# Mutating a minibinder against a pyridoxamine 5'-phosphate oxidase family protein

Target, from Propionibacteriaceae: MSDTDKSPEGRAPEERAPEESGRFSALAVDECLELLRTHQIGRIGWQGSEGPTILPVTYLVHAGRVLFRTSADGVLAELERGGEVAFEVDDFDLDTQTGWSVVVRGGAAAPVDLRDVPGGLPEPWAGGARDQVICLSIERITGRIVSRGD

Starting binder, 93 residues: MSEKDRKSLEIMEQAMKDLREIAKNSPELAEMVKSVLNNPDVKGLMAAGNLAAARMLAAYLSRLRKQFKDKKAAKEWKRVVAKLINKVADLDQ

Predicted starting complex, target first:
Amino acid sequence: MSDTDKSPEGRAPEERAPEESGRFSALAVDECLELLRTHQIGRIGWQGSEGPTILPVTYLVHAGRVLFRTSADGVLAELERGGEVAFEVDDFDLDTQTGWSVVVRGGAAAPVDLRDVPGGLPEPWAGGARDQVICLSIERITGRIVSRGD
Amino acid sequence: MSEKDRKSLEIMEQAMKDLREIAKNSPELAEMVKSVLNNPDVKGLMAAGNLAAARMLAAYLSRLRKQFKDKKAAKEWKRVVAKLINKVADLDQ
Repeated sequence: MSDTDKSPEGRAPEERAPEESGRFSALAVDECLELLRTHQIGRIGWQGSEGPTILPVTYLVHAGRVLFRTSADGVLAELERGGEVAFEVDDFDLDTQTGWSVVVRGGAAAPVDLRDVPGGLPEPWAGGARDQVICLSIERITGRIVSRGD
Repeated sequence: MSEKDRKSLEIMEQAMKDLREIAKNSPELAEMVKSVLNNPDVKGLMAAGNLAAARMLAAYLSRLRKQFKDKKAAKEWKRVVAKLINKVADLDQ
């Protein structure tokens, strides 16, 4: 007898009364882009050969794209095979329970022309001769600023 | 100027006033507040005085918390930033 399992979406294990303290404000596109431009650490997420994969990177924004280096084997090839990937940047302060997050979605690949890579692109710690530059197009960007409020 | 813009500017001005008050508490706070008040980008946000500017001011000030070496100064800075963020979130409901 087979079990026709249910979609996992339908269930919060318990309905919590909303805390009066939680709040957020959606960030406009220009606000998201400014936060992206002024920060240095993010996480790229994609569907890898072993399933969903997240890699933290140091990055910069140049010519409307997110650029970073990685020495992790095979990442560029997986990104180039795939469709849309996600890139996330945030800054949270647990003491005050406030912060923001920004998510970029788009395609990732090697840069078309290496002359377009700026000289200040951070090197990965485990870098060296195997470093690969990855260029993420910013096709969609969303974000929010949040507080637990009191 | 819309009502939301007026309230956004009031919240931003209160944050600047709060920063000036904590500047009295240590040299590190005084120096950081001076850099904020002299920053042309901050002046531009204050001139815009709308909800988007208030959100960007909050994010900018929050980032600066990481530069403090003294934990007490950092905590005072973070208190002002959290107050600003909370007021911004209240406007955007």

The site took in the target's Arg23 to Ala28 stretch, a helix bearing Glu31, Glu34, Leu35 and Thr38, an acidic patch at Asp91, Asp93 and Asp95, and strands carrying Thr98 and Ile145 to Ser147. The binder faced it with helices 4 and 5.

All complexes were modeled, so structures and binding outcomes alike are predictions rather than measurements. Each design was made from, and compared with, the best one so far, called the baseline. Mutations were always in the binder.

## Charged and small residues of helices 4 and 5

The first design had phenylalanine in place of Arg65, histidine in place of Lys66 and tryptophan in place of Ala89. Both basic residues had formed salt bridges with the target's acidic patch, while Ala89 lay against target Arg23. Predicted affinity decreased. No reliable pose emerged; lost charge pairing was a plausible cause, though the mutations could not be separated.

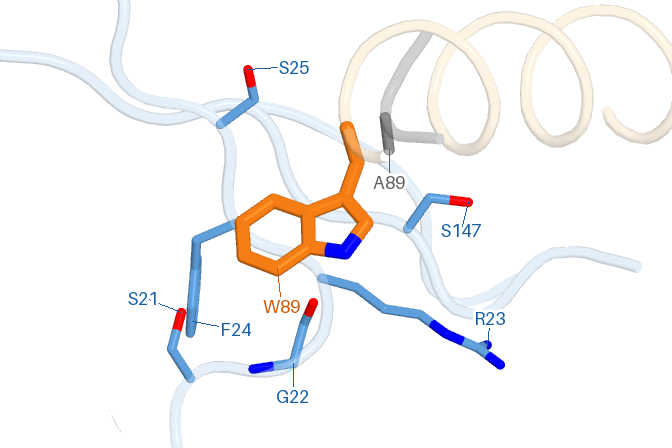
Tryptophan (orange) in place of Ala89 (gray), with target residues including Arg23, Phe24 and Ser147 in blue. These views use one predicted model apiece and draw its polar contacts as dashes; only those that persist from model to model count as bonds in the text.

Next came lysine in place of Ala52, which had grazed target Glu31, and histidine in place of Ala82, which had rested on target Thr96. The computed effect on binding was unfavorable. The binder could not be placed with confidence, and either larger side chain may have crowded the interface.

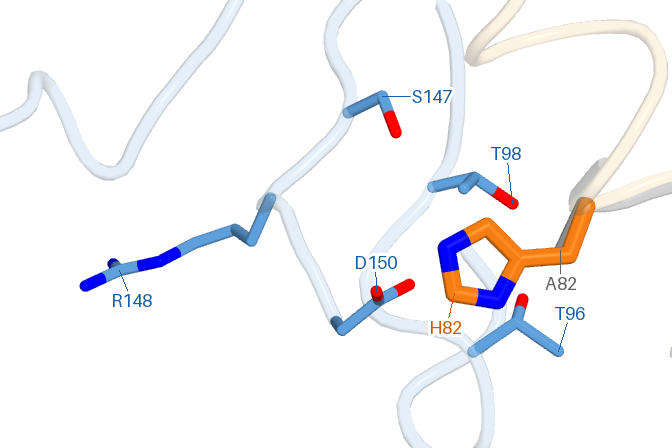
Histidine in place of Ala82, near target Thr96, Thr98 and Ser147.

Arginine in place of Met56 changed a residue that had lain across target Glu31, Glu34 and Leu35. The predicted verdict was a loss. The pose was uncertain, but methionine's nonpolar contact with Leu35 may have mattered more than a charge complementing the glutamates.

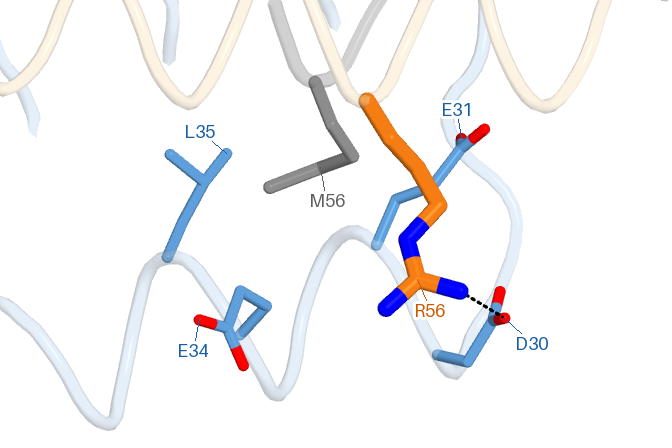
Arginine in place of Met56, near target Glu31, Glu34 and Leu35.

Serine in place of Ala52 added a hydroxyl where alanine had only brushed target Glu31. Predicted affinity increased greatly, and this design became the baseline. Ser52 hydrogen-bonded to Glu31, suggesting that a short donor could reach the carboxylate without crowding it. Elsewhere, binder Ala89 gained contact with target Phe24, while binder Arg63 lost its packing against target Thr38.

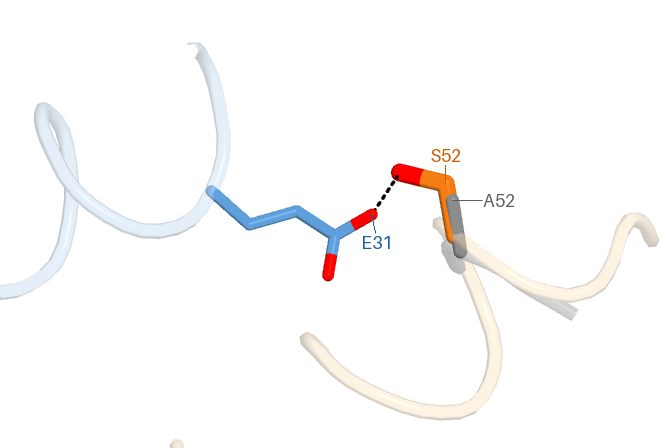
Serine in place of Ala52, beside target Glu31.

## The binder's C-terminal end

Glycine in place of Gln93 removed a terminal side chain that had no steady target contact. The modeled effect on binding was unfavorable. Gly93 lightly touched target Phe24, and the contacts did not explain the result.

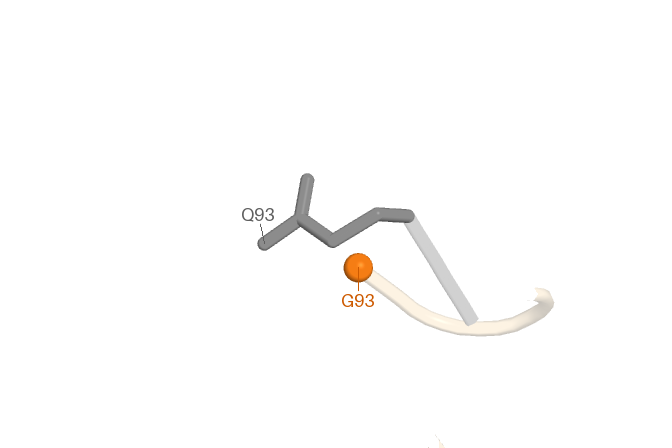
Glycine in place of Gln93, with the old binder laid onto the new pose.

Valine in place of Asp90 came with isoleucine in place of Asp92. Asp90 had formed a salt bridge with target Arg23, and Asp92 had hydrogen-bonded to target Ser25 and the Ala26 backbone. The computed verdict was a large loss. There was no dependable pose, probably because hydrocarbon side chains could supply neither kind of polar interaction.

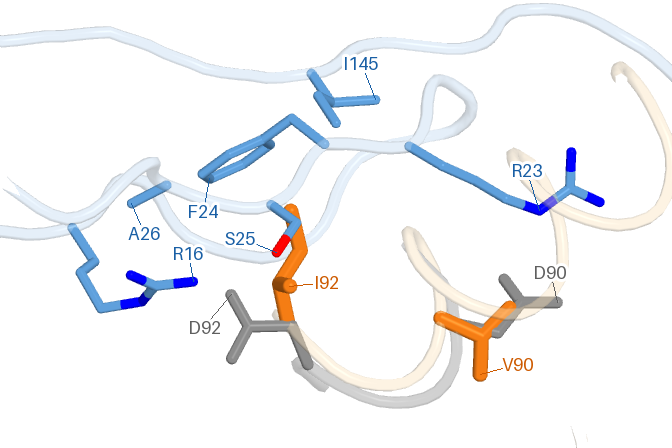
Valine and isoleucine in place of Asp90 and Asp92, laid onto the earlier pose near target Arg23, Ser25 and Ala26.

## Facing the acidic patch and the target helix

Tryptophan in place of Arg65 replaced a residue that had paired with target Asp91 and Asp93 and hydrogen-bonded to the Phe92 backbone. Predicted affinity fell sharply. Although the pose was unresolved, this single mutation suggested that an aromatic ring could not stand in for arginine's charge and hydrogen bonding.

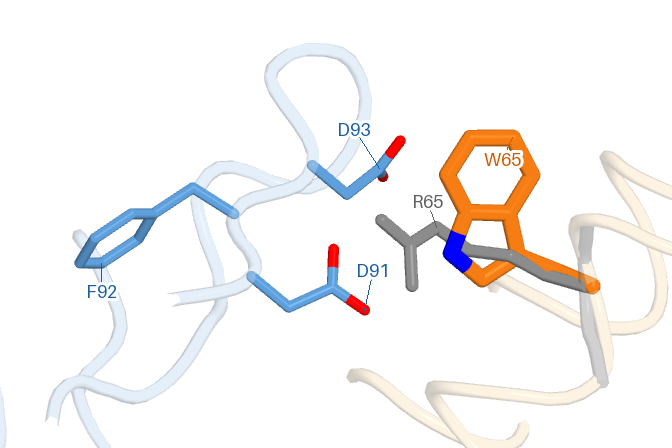
Tryptophan in place of Arg65, near target Asp91, Phe92 and Asp93.

Another design combined arginine in place of Ser52, leucine in place of Ala59 and tyrosine in place of Lys78. On the target, Ser52 had bonded to Glu31, Ala59 had skimmed Leu35 and Trp100, and Lys78 had bridged Asp93 and Asp95. The expected effect on binding was strongly unfavorable. With no trustworthy pose, added bulk and lost salt bridges both remained possible causes.

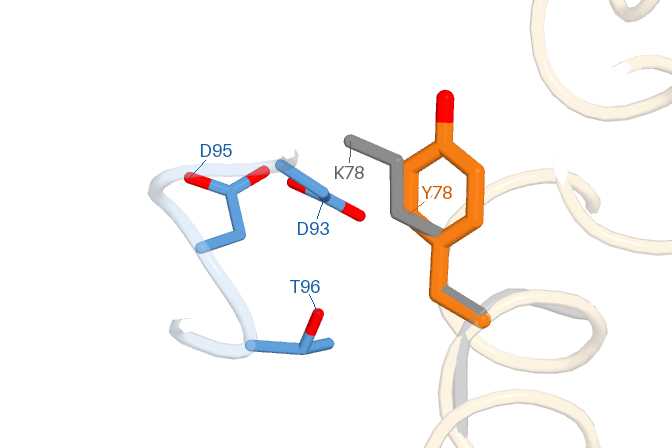
Tyrosine in place of Lys78, laid onto the earlier pose near target Asp93, Asp95 and Thr96.

Arginine in place of Ala59, beside target Leu35 and Trp100, was paired with asparagine in place of Asp92, the partner of target Ser25 and Ala26. The predicted verdict was a heavy loss. The binder found no settled position. A long, charged side chain may have fitted poorly beside those nonpolar residues, or neutralizing Asp92 may have weakened its hydrogen bonds.

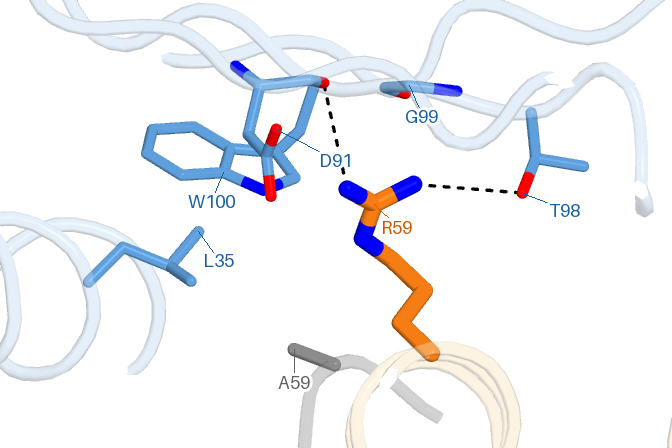
Arginine in place of Ala59, near target Leu35, Asp91 and Trp100.

Glutamate in place of Met56 and arginine in place of Lys78 altered contacts with the target's helix and acidic patch, respectively. Modeled affinity dropped steeply, and the pose was unreliable. Repulsion between Glu56 and target Glu31 and Glu34 seemed likely, though Arg78 could not be cleared just because it kept its charge.

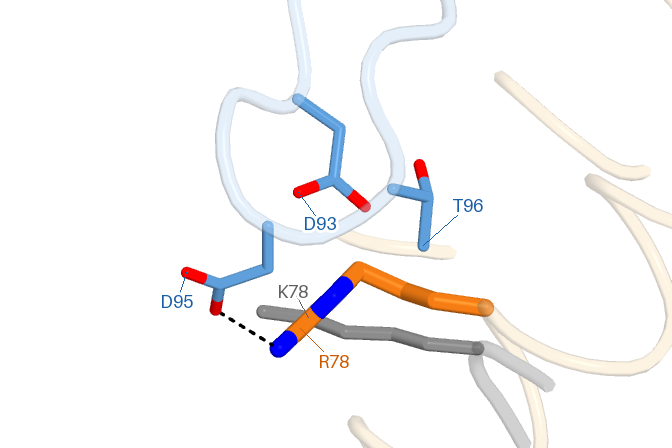
Arginine in place of Lys78, near target Asp93, Asp95 and Thr96.

Glutamine in place of Arg63 accompanied valine in place of Ile85. Arg63 had hydrogen-bonded to the target's Thr38 backbone and leaned on His39, while Ile85 sat against target Thr98. The computed effect on binding was very unfavorable. Gln63 only grazed target Thr38, His39 and Asp91, whereas Val85 still met Thr98. That pointed toward the lost arginine contacts, without excluding a cost from the smaller valine.

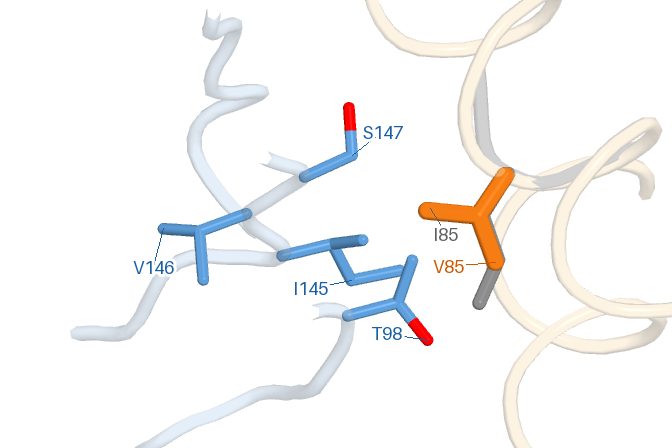
Valine in place of Ile85, near target Thr98 and Ile145.

Asparagine in place of Ser52 offered target Glu31 a different hydrogen-bond donor. The predicted verdict was a large loss, with no convincing pose. Polarity alone was apparently insufficient. A tight size limit would fit this result and the earlier designs carrying lysine or arginine here.

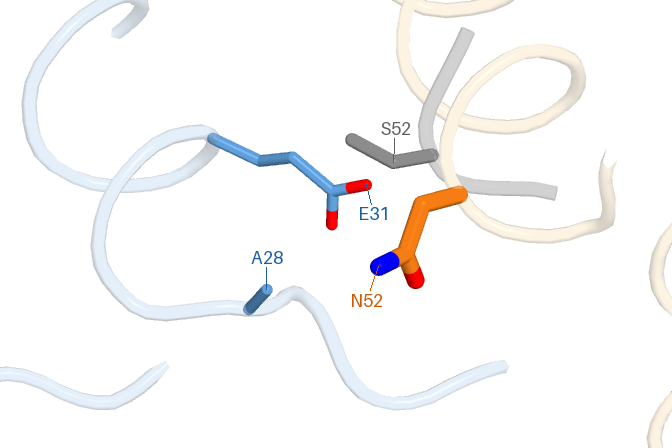
Asparagine in place of Ser52, near target Ala28 and Glu31.

Helix 4 then received asparagine in place of Arg55, arginine in place of Met56 and serine in place of Arg63. On the target, Arg55 had paired with Glu31, hydrogen-bonded to Ser25 and the Ala26 backbone, and lain against Leu27 and Ile145; the other two had contacted the helix. Predicted affinity decreased greatly. The pose was undetermined, plausibly because so much of the contact face changed at once, and only the Met56 mutation had been tested alone.

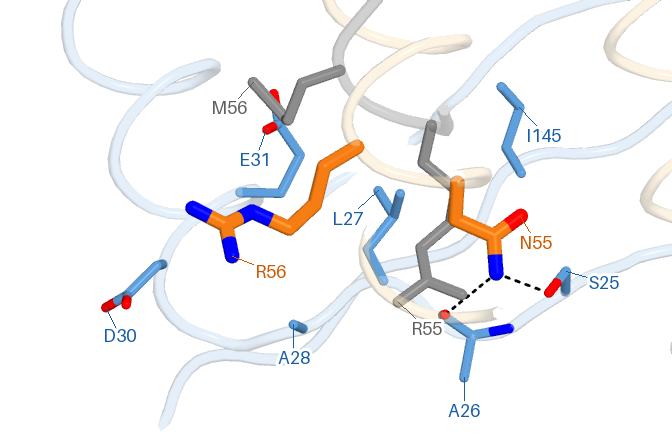
Asparagine and arginine in place of Arg55 and Met56, near target Ser25, Leu27, Glu31 and Ile145.

## Along the target's strands

Glutamine in place of Ala82, which had rested on target Thr96, came with isoleucine in place of Val88, which had brushed target Ser25. The modeled effect on binding was favorable, and both entered the baseline. Gln82 hydrogen-bonded to the Thr96 backbone and packed against Thr96 and Thr98, while Ile88 still only brushed Ser25. Glutamine's reach may have helped, but neither mutation was isolated.

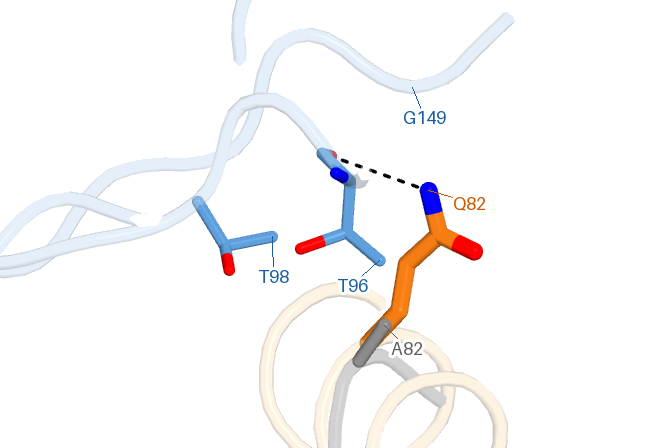
Glutamine in place of Ala82, near target Thr96, Thr98 and Gly149.

Tyrosine in place of Asp41, alanine in place of Gln82 and isoleucine in place of Ala89 followed. Asp41, on helix 3, had lacked steady target contact, Gln82 had engaged the two threonines, and Ala89 had touched target Arg23 and Phe24. The predicted verdict was a gain, making this the baseline.

Ile89 kept alanine's contacts and also reached target Val146 and Ser147. Tyr41 barely met target Glu34, Ala82 retained only its Thr96 packing, and binder Asn86 stopped packing against target Arg23. Fuller nonpolar packing at position 89 was a plausible but unisolated explanation, and the Gln82 hydrogen bond appeared dispensable in this combination.

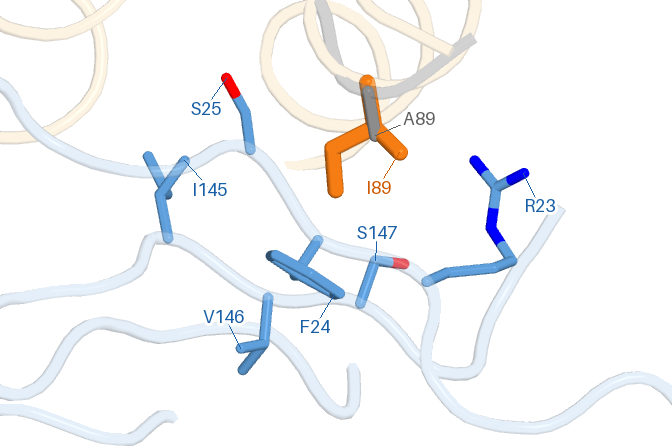
Isoleucine in place of Ala89, near target Arg23, Phe24, Val146 and Ser147.

Histidine in place of Arg65 was combined with tryptophan in place of Gln93. Arg65 had bridged target Asp91 and Asp93, and in this baseline Gln93 had hydrogen-bonded to the target's Phe24 backbone. Computed affinity decreased. His65 made no steady contact, while Trp93 lay against target Arg23. Binder Arg63 gained a hydrogen bond to target His39, and binder Arg55 lost its bond to target Ala26. The shorter, mostly neutral histidine probably suited the acidic patch poorly, though Trp93 may have contributed.

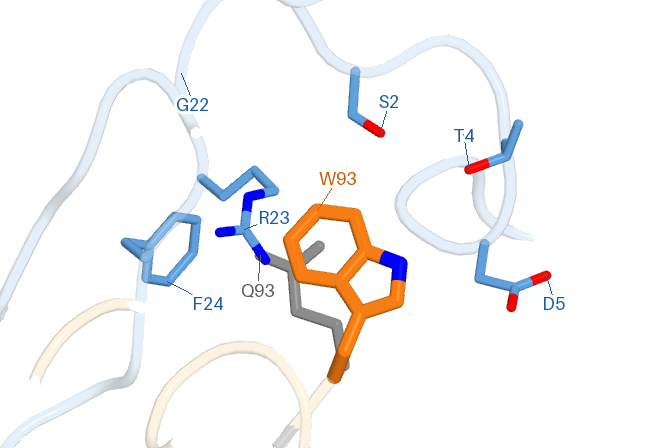
Tryptophan in place of Gln93, near target Gly22, Arg23 and Phe24.

## The whole interface

The best design had tyrosine in place of Asp41, serine in place of Ala52, and isoleucine in place of both Val88 and Ala89. Its modeled interface was confident, and it was predicted to bind far better than the start.

Its sequence: MSEKDRKSLEIMEQAMKDLREIAKNSPELAEMVKSVLNNPYVKGLMAAGNLSAARMLAAYLSRLRKQFKDKKAAKEWKRVVAKLINKIIDLDQ

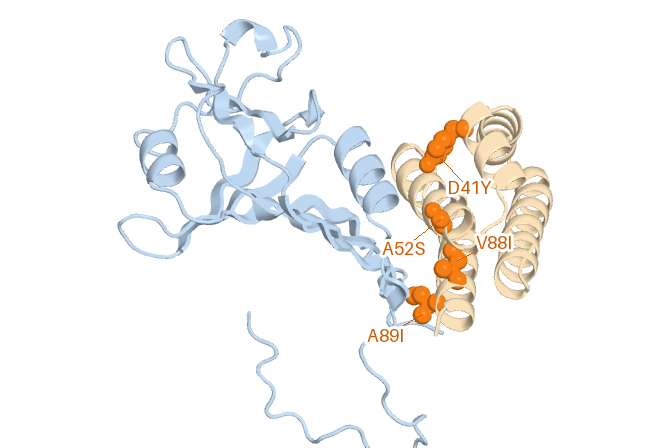
The final complex, with the target pale blue, the binder pale orange and side chains differing from the start as orange spheres.

The predictions favored positive side chains facing the target's acidic patch, supplied by binder Arg65, Lys66 and Lys78, with the clearest evidence for Arg65. Along the target helix they favored a small hydrogen-bond donor at binder position 52 and nonpolar methionine at 56, while retaining the long arginines at 55 and 63.

On helix 5, the favored design packed Ile85 and Ile89 against the target's strands, with polar Asn86, Asp90 and Asp92 meeting target Ser147, Arg23 and Ser25. Position 82 accepted alanine or glutamine. These preferences rested on modeled contacts and combined mutations, so they were less certain.

The predictions argued against side chains larger than serine at binder position 52, either charge at 56 and aromatic rings at 65. More tentatively, they also disfavored bulk at 59, shortening Arg55 or Arg63, and nonpolar replacements for Asp90 and Asp92.